Nanobody substitutions against ribosome-binding factor A

The target is bacterial ribosome-binding factor A: MAEGRRVKRYADLIKRVVSEVIEFKLNDPNKGMVTLTRVKVSPDLRIATIYYTVLGDEKQRAKTKEVLNRSRSFIRSEIKPFITSRWLPELRFFYDETMDYAERIDSLLKSIKNDADSEEE

The starting binder is a nanobody (VHH): QLQLVESGGGLVQAGGSLRLSCTASGSIGSAGWFRQGPGKEREFVAYISSRDGSTYYADSVKGRFTISRDNAKNTLYLQMNSLKSEDTAVYYCAAKAYEGGNWVFVWGKGTRVTVSS

Co-folded model of the target and the binder:
């Protein structure tokens, strides 16, 4: 089996199972509307680097970062039944800056249009 | 391809009430309401978690706004009471949808709420 395909399949698995845990099992009120955008897995399958975005402002972004970081052990334990590799990977969460930039541009364009129209209803 | 359509916006006096609706063309996960006032960034208002129905609110609307959903109708609601001029904004529905093996965000087009003082 080609090493690249195995690593990619594993990253896809991690993305699916971690997404499920965050959506349906993580009950922290400060998580916000989080979505995983990308997962990279080290070649030895011991580290999963998980990129996410969250809807909201900088205050919500900070809360979500804190929730994900303190929930790593809980998330790790919940995905364990789905992991077929010898090692349960360490989870590292990072905000996906590319998604934030695209969302910010769209918001600014809508704001400019609304201001120019000065329209109610 | 999931679509969200908001309705129920309009002009209302301060202290009044308004109910927004958001109808989805299919099943959705967690969903919520966001708003954008003139010259401001889009901000979180409320969301409701999928399956267990837990609700979360921005501090500025707690006690005044109530989010709910009707899964049989694929509809999200925002009941807005004790409205203030600061609540004037375009209100957007947003939801997580499972498409092509991924959870993605889907946005509605928005509905305008104007609160006269």

The site on the target includes a helix bearing E23, F24 and K25, a loop running through M33, a strand bearing V34 and T35, and nearby L55. Numbering is sequential along each chain and follows no antibody scheme. All structures and binding changes here are computed, not measured in a laboratory. Each candidate makes one substitution in the working design, the best nanobody so far.

Problem: The starting nanobody cannot be placed reliably on the target, so its S30 has no known partner. What does S30K do?

Solution: It is predicted to weaken binding and is dropped. Lysine adds length and positive charge, but the complex remains too uncertain to show a cause.

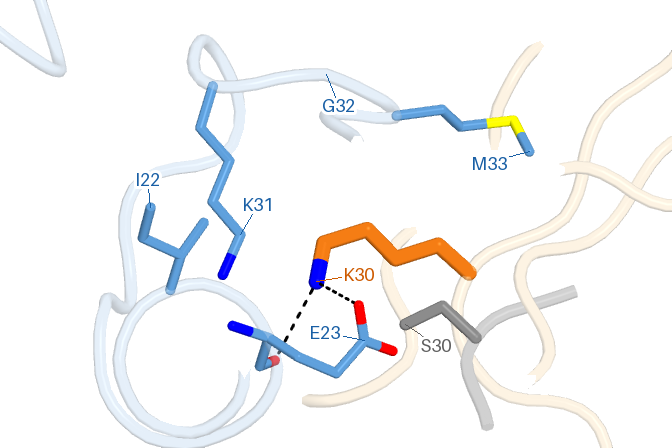
S30K is shown near target E23, K31 and M33, with the old side chain gray, the new one orange and target residues blue. Here and below, any dashes link polar atoms that lie close in one sampled model; the description keeps to bonds found in a majority of the models.

Problem: Binder Y47 has no dependable contacts. How does Y47F, which removes its hydroxyl, fare?

Solution: The candidate underperforms in silico, so tyrosine stays. The hydroxyl may be useful, although neither model reliably identifies a partner for it.

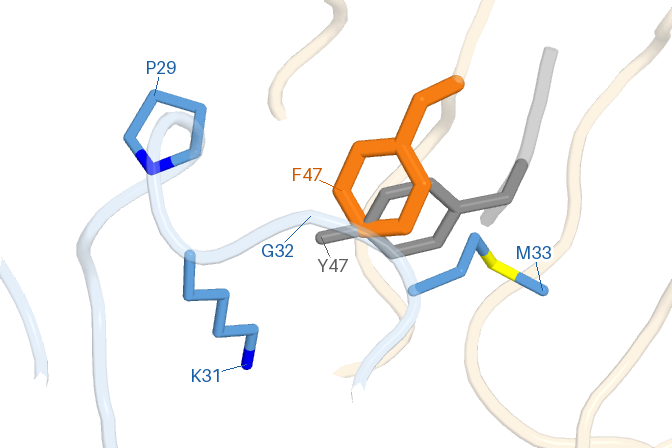
Y47F is shown with target P29, K31, G32 and M33.

Problem: With the contacts of binder S30 undefined, what follows from S30R?

Solution: Predicted binding is reduced, and serine is kept. Placement is still doubtful, but the lysine and arginine results together suggest that long, positive side chains suit this position poorly.

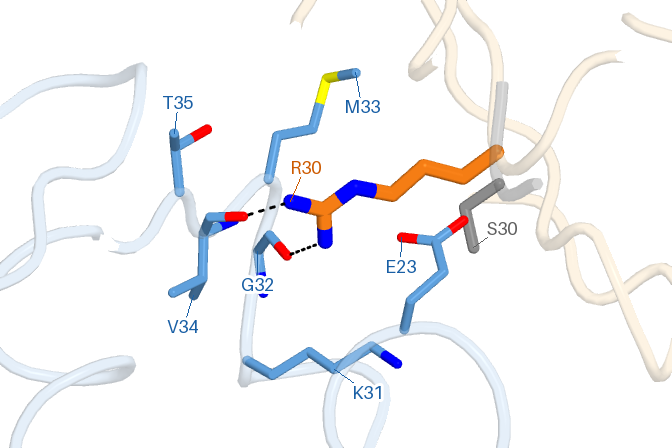
S30R appears beside target E23, M33, V34 and T35.

Problem: Binder A94, just before the third binding loop, has no established target contact. What about A94Q?

Solution: This is a predicted loss, and alanine remains. The larger, polar glutamine may be hard to accommodate, though there is no trustworthy pose in which to check.

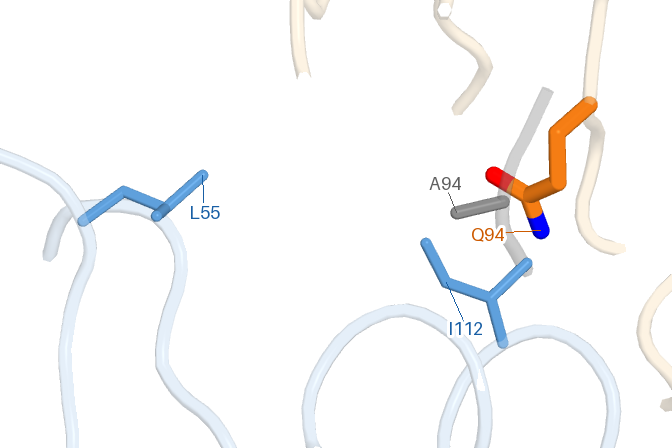
A94Q is drawn with target L55 and I112.

Problem: Binder K96 lies early in the third binding loop, its partners uncertain. Does K96R change anything?

Solution: It is predicted to weaken binding and is set aside. The docking stays unresolved, but since both residues are positive, size or shape probably matters here.

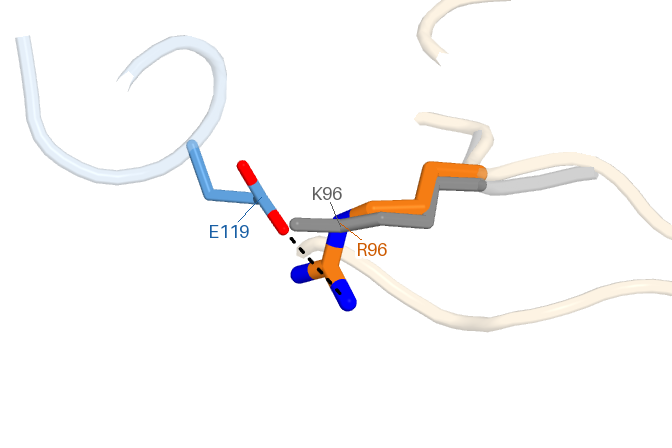
K96R is shown near target E119, with the old binder laid onto the new pose.

Problem: Y47W enlarges the ring of a binder residue whose contacts are unsettled. How does it compare?

Solution: Predicted binding is essentially unchanged, and the working design keeps tyrosine. Tryptophan seems better tolerated than phenylalanine, for reasons the uncertain model cannot supply.

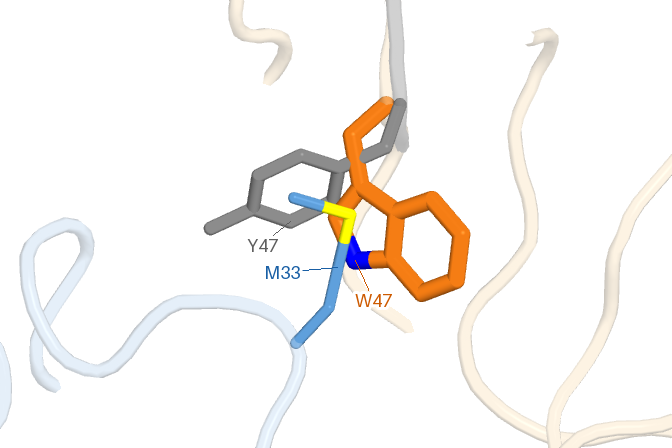
Y47W is shown near target M33, with the old binder overlaid on the new pose.

Problem: Binder W103, in the third binding loop, has no securely modelled partner. What is the effect of W103H?

Solution: The candidate underperforms in silico and is discarded. Its placement is unreliable too, so the smaller nonpolar surface of histidine is only a possible explanation.

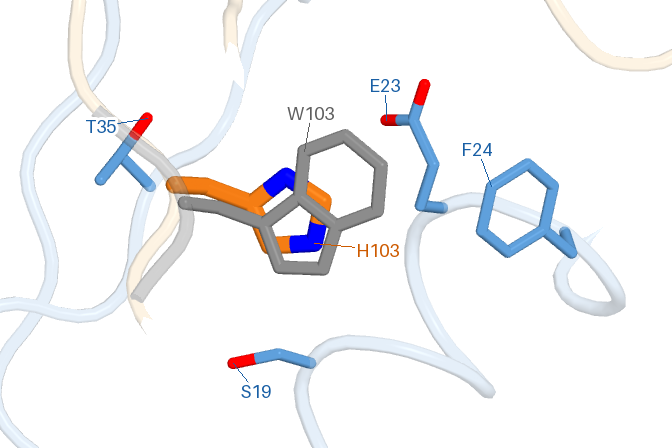
W103H appears with target S19, E23, F24 and T35.

Problem: A31S adds a hydroxyl in the first binding loop, where the alanine's contacts are unknown. What happens?

Solution: Predicted binding stays about level, and alanine is retained. The nanobody still finds no convincing position on the target.

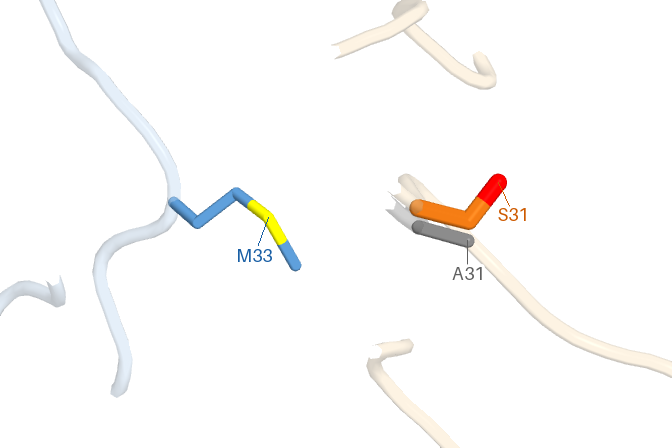
A31S is drawn beside target M33.

Problem: Binder G32 has neither a side chain nor an assignable contact. How does G32L perform?

Solution: It brings a predicted loss, so glycine stays. Leucine might crowd its neighbours or restrict the backbone, but the complex is too poorly defined to tell.

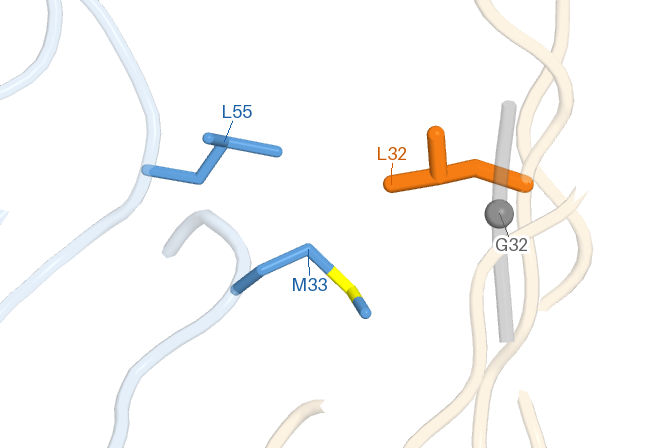
G32L in the binder is shown with target M33 and L55.

Problem: Binder G29, in the first binding loop, also lacks an assignable contact. How does G29Y perform?

Solution: It is predicted to strengthen binding and enters the working design. The nanobody now adopts a credible pose, with its Y29 against target E23 and F24. The ring probably supplies a packing surface for this helix that glycine cannot offer.

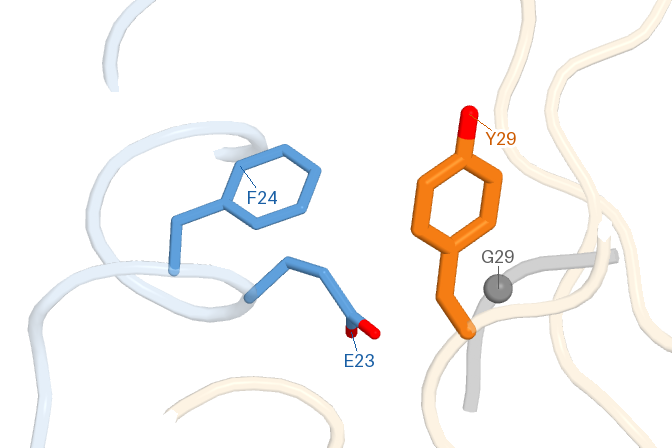
G29Y is shown with target E23 and F24.

Problem: Binder S50 forms hydrogen bonds with both the backbone and the side chain of target E23. What does S50I do?

Solution: Predicted binding is reduced, and serine stays. Isoleucine makes no consistent target contact, and neighbouring binder R51 loses its packing against target K25. The likely cause is the removal of a small hydrogen-bond donor well matched to the glutamate.

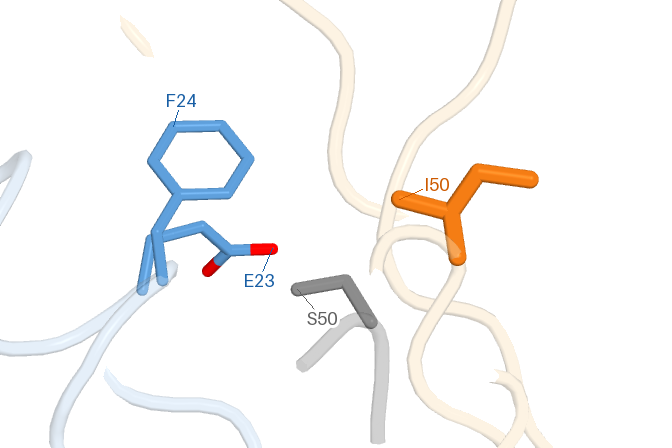
S50I appears beside target E23 and F24.

Problem: Binder K96 forms a salt bridge with target E23, hydrogen-bonds to the backbone of target V34, and rests against both residues and target T35. What comes of K96H?

Solution: The result is a large predicted gain, and H96 is carried forward. Histidine lies against target E23 and T35 and hydrogen-bonds to each. Its compact ring can both donate and accept hydrogen bonds, which may link helix and strand better than a flexible lysine does, even without the salt bridge.

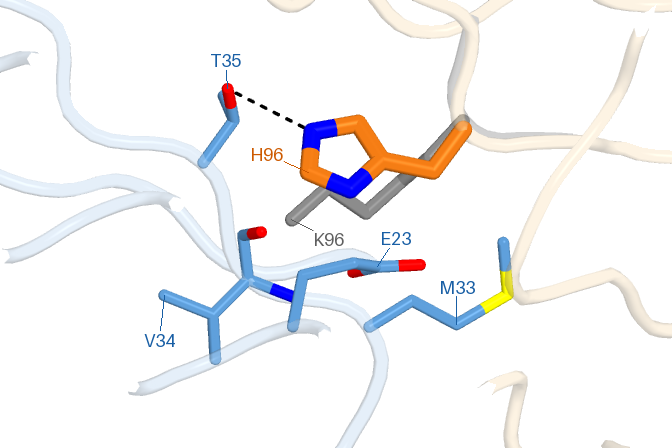
K96H is drawn with target E23, M33, V34 and T35.

Problem: Binder F105 nestles against target M33, V34, T35 and L55. How does F105M compare?

Solution: It underperforms badly in silico, so phenylalanine is kept. Methionine reaches only target M33 and L55. Binder H96 loses its packing against target T35, and binder W103 loses its backbone hydrogen bond to that residue, while they pick up target M33 and E20, respectively. The rigid phenyl ring probably braces the loop against the strand.

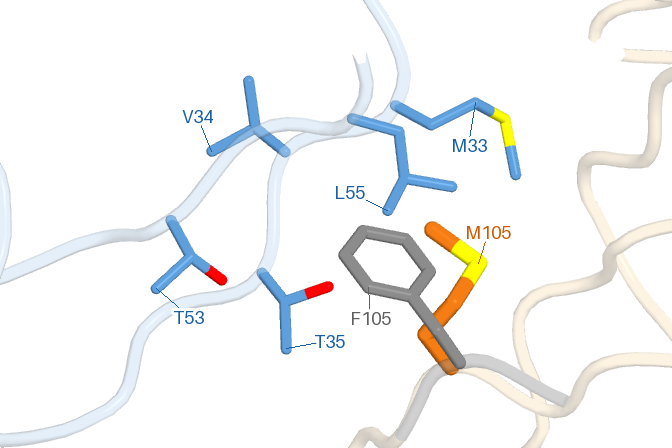
F105M is shown among target M33, V34, T35, T53 and L55.

Problem: Binder R51, in the second binding loop, lies along target F24, K25 and N27. What follows from R51D?

Solution: Predicted binding is sharply reduced, and the candidate is dropped. The pose is no longer reliable. Aspartate is probably too short to cover the end of the helix, and its charge may be unwelcome near target E23.

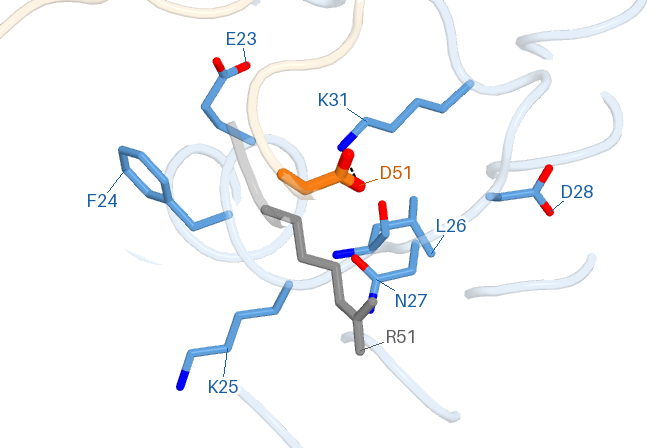
R51D appears with target E23, F24, K25, N27 and D28.

Problem: Binder W103 presses against target E23 and F24, while its backbone hydrogen-bonds to target T35. What is the effect of W103N?

Solution: It gives a large predicted loss, so tryptophan remains. The nanobody can no longer be placed with confidence. Together with W103H, this suggests that the helix needs a broad aromatic surface that smaller polar residues lack.

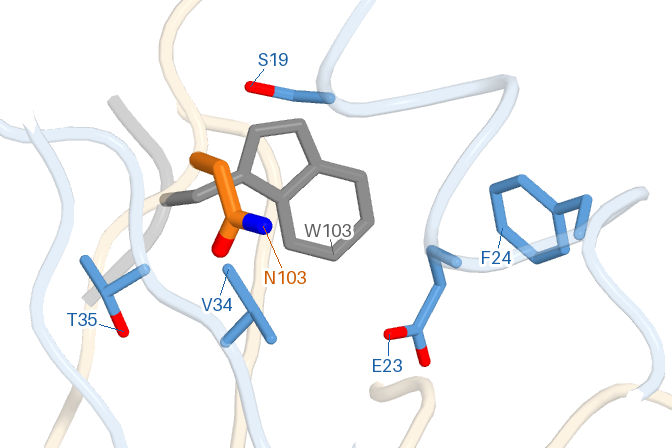
W103N is drawn with target S19, E23, F24 and T35.

Problem: Binder Y47, a framework residue, sits against target G32 and M33. How does Y47G fare?

Solution: It is predicted to weaken binding greatly and is rejected. The docking becomes uncertain once the ring is gone. Given the earlier results with tryptophan and phenylalanine, this target loop may prefer an aromatic side chain that can also donate a hydrogen bond.

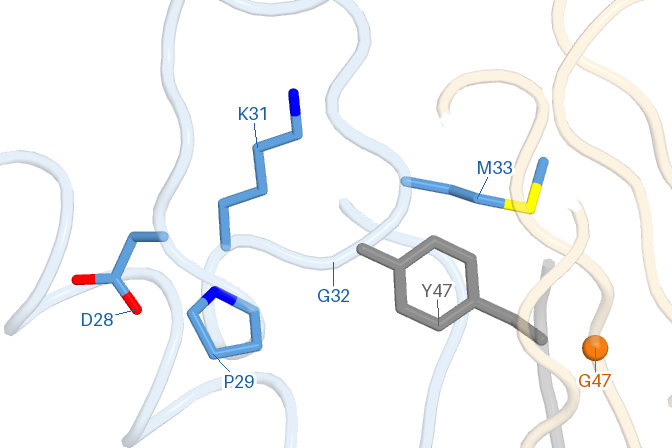
Y47G is shown beside target P29, K31, G32 and M33.

Problem: Binder V104 only grazes target T35. Does V104L make a difference?

Solution: The candidate outperforms the working design in silico and replaces it. Leucine makes similarly marginal contact with target T35, so direct contacts do not explain the gain.

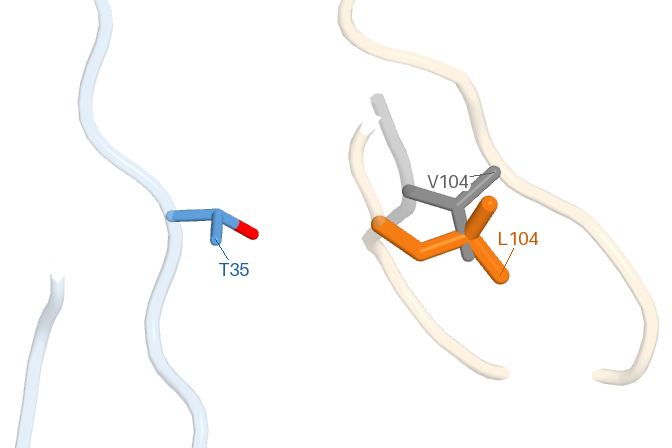
V104L appears next to target T35.

Problem: Binder H96 now touches and hydrogen-bonds to target E23 and T35, and also bonds to the backbone of target V34. What does H96K do in this setting?

Solution: Predicted binding falls steeply, and histidine stays. Lysine restores the salt bridge to target E23 and keeps the bond to target V34, but loses target T35, as does the backbone of binder W103. This supports the inference that engaging the threonine is worth more than pairing charges.

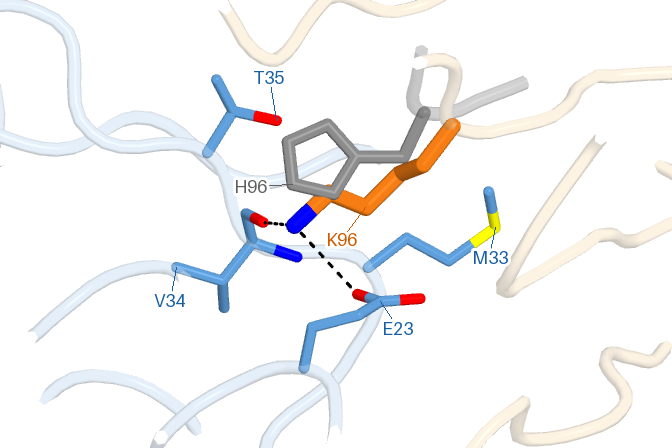
H96K is drawn with target E23, M33, V34 and T35.

The best design overall carries G29Y, K96H and V104L, far outperforms the start in silico, and has a confidently predicted interface. Its sequence is: QLQLVESGGGLVQAGGSLRLSCTASGSIYSAGWFRQGPGKEREFVAYISSRDGSTYYADSVKGRFTISRDNAKNTLYLQMNSLKSEDTAVYYCAAHAYEGGNWLFVWGKGTRVTVSS

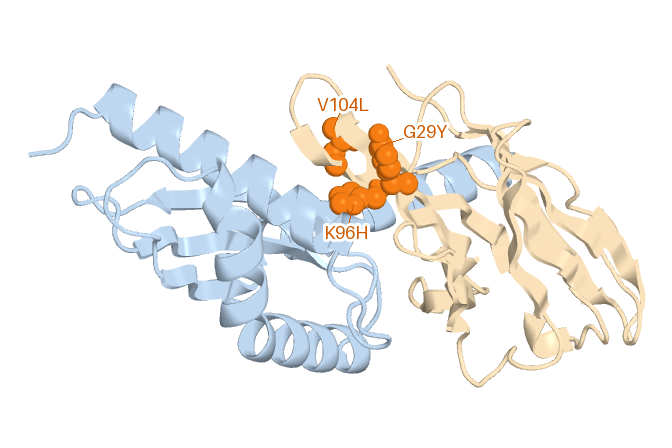
The whole final complex shows the target in pale blue and the binder in pale orange, with the G29Y, K96H and V104L side chains as orange spheres.

What does this target want from a binder? The predictions favor holding its helix and neighbouring strand together. Around target E23 and F24, they favor aromatic rings at binder Y29 and W103, with the long R51 reaching the end of the helix. Target E23 also takes hydrogen bonds from the small binder residues S30 and S50, while binder H96 connects it to target T35.

On the more hydrophobic side, the predictions favor binder F105 across target M33, V34, T35 and L55, and binder Y47 against the loop, where it hydrogen-bonds to the backbone of target G32. Binder F34 and W107 also contact target L55, though neither is varied here. Leucine is preferred to valine at binder position 104, without a clear structural reason.

Within the binder, the predictions argue against long positive side chains at 30 or 96, isoleucine at 50, aspartate at 51, and shrinking or removing the rings at 47, 103 and 105. Added bulk at 32 or 94 also looks unfavorable, though that evidence comes only from uncertain poses.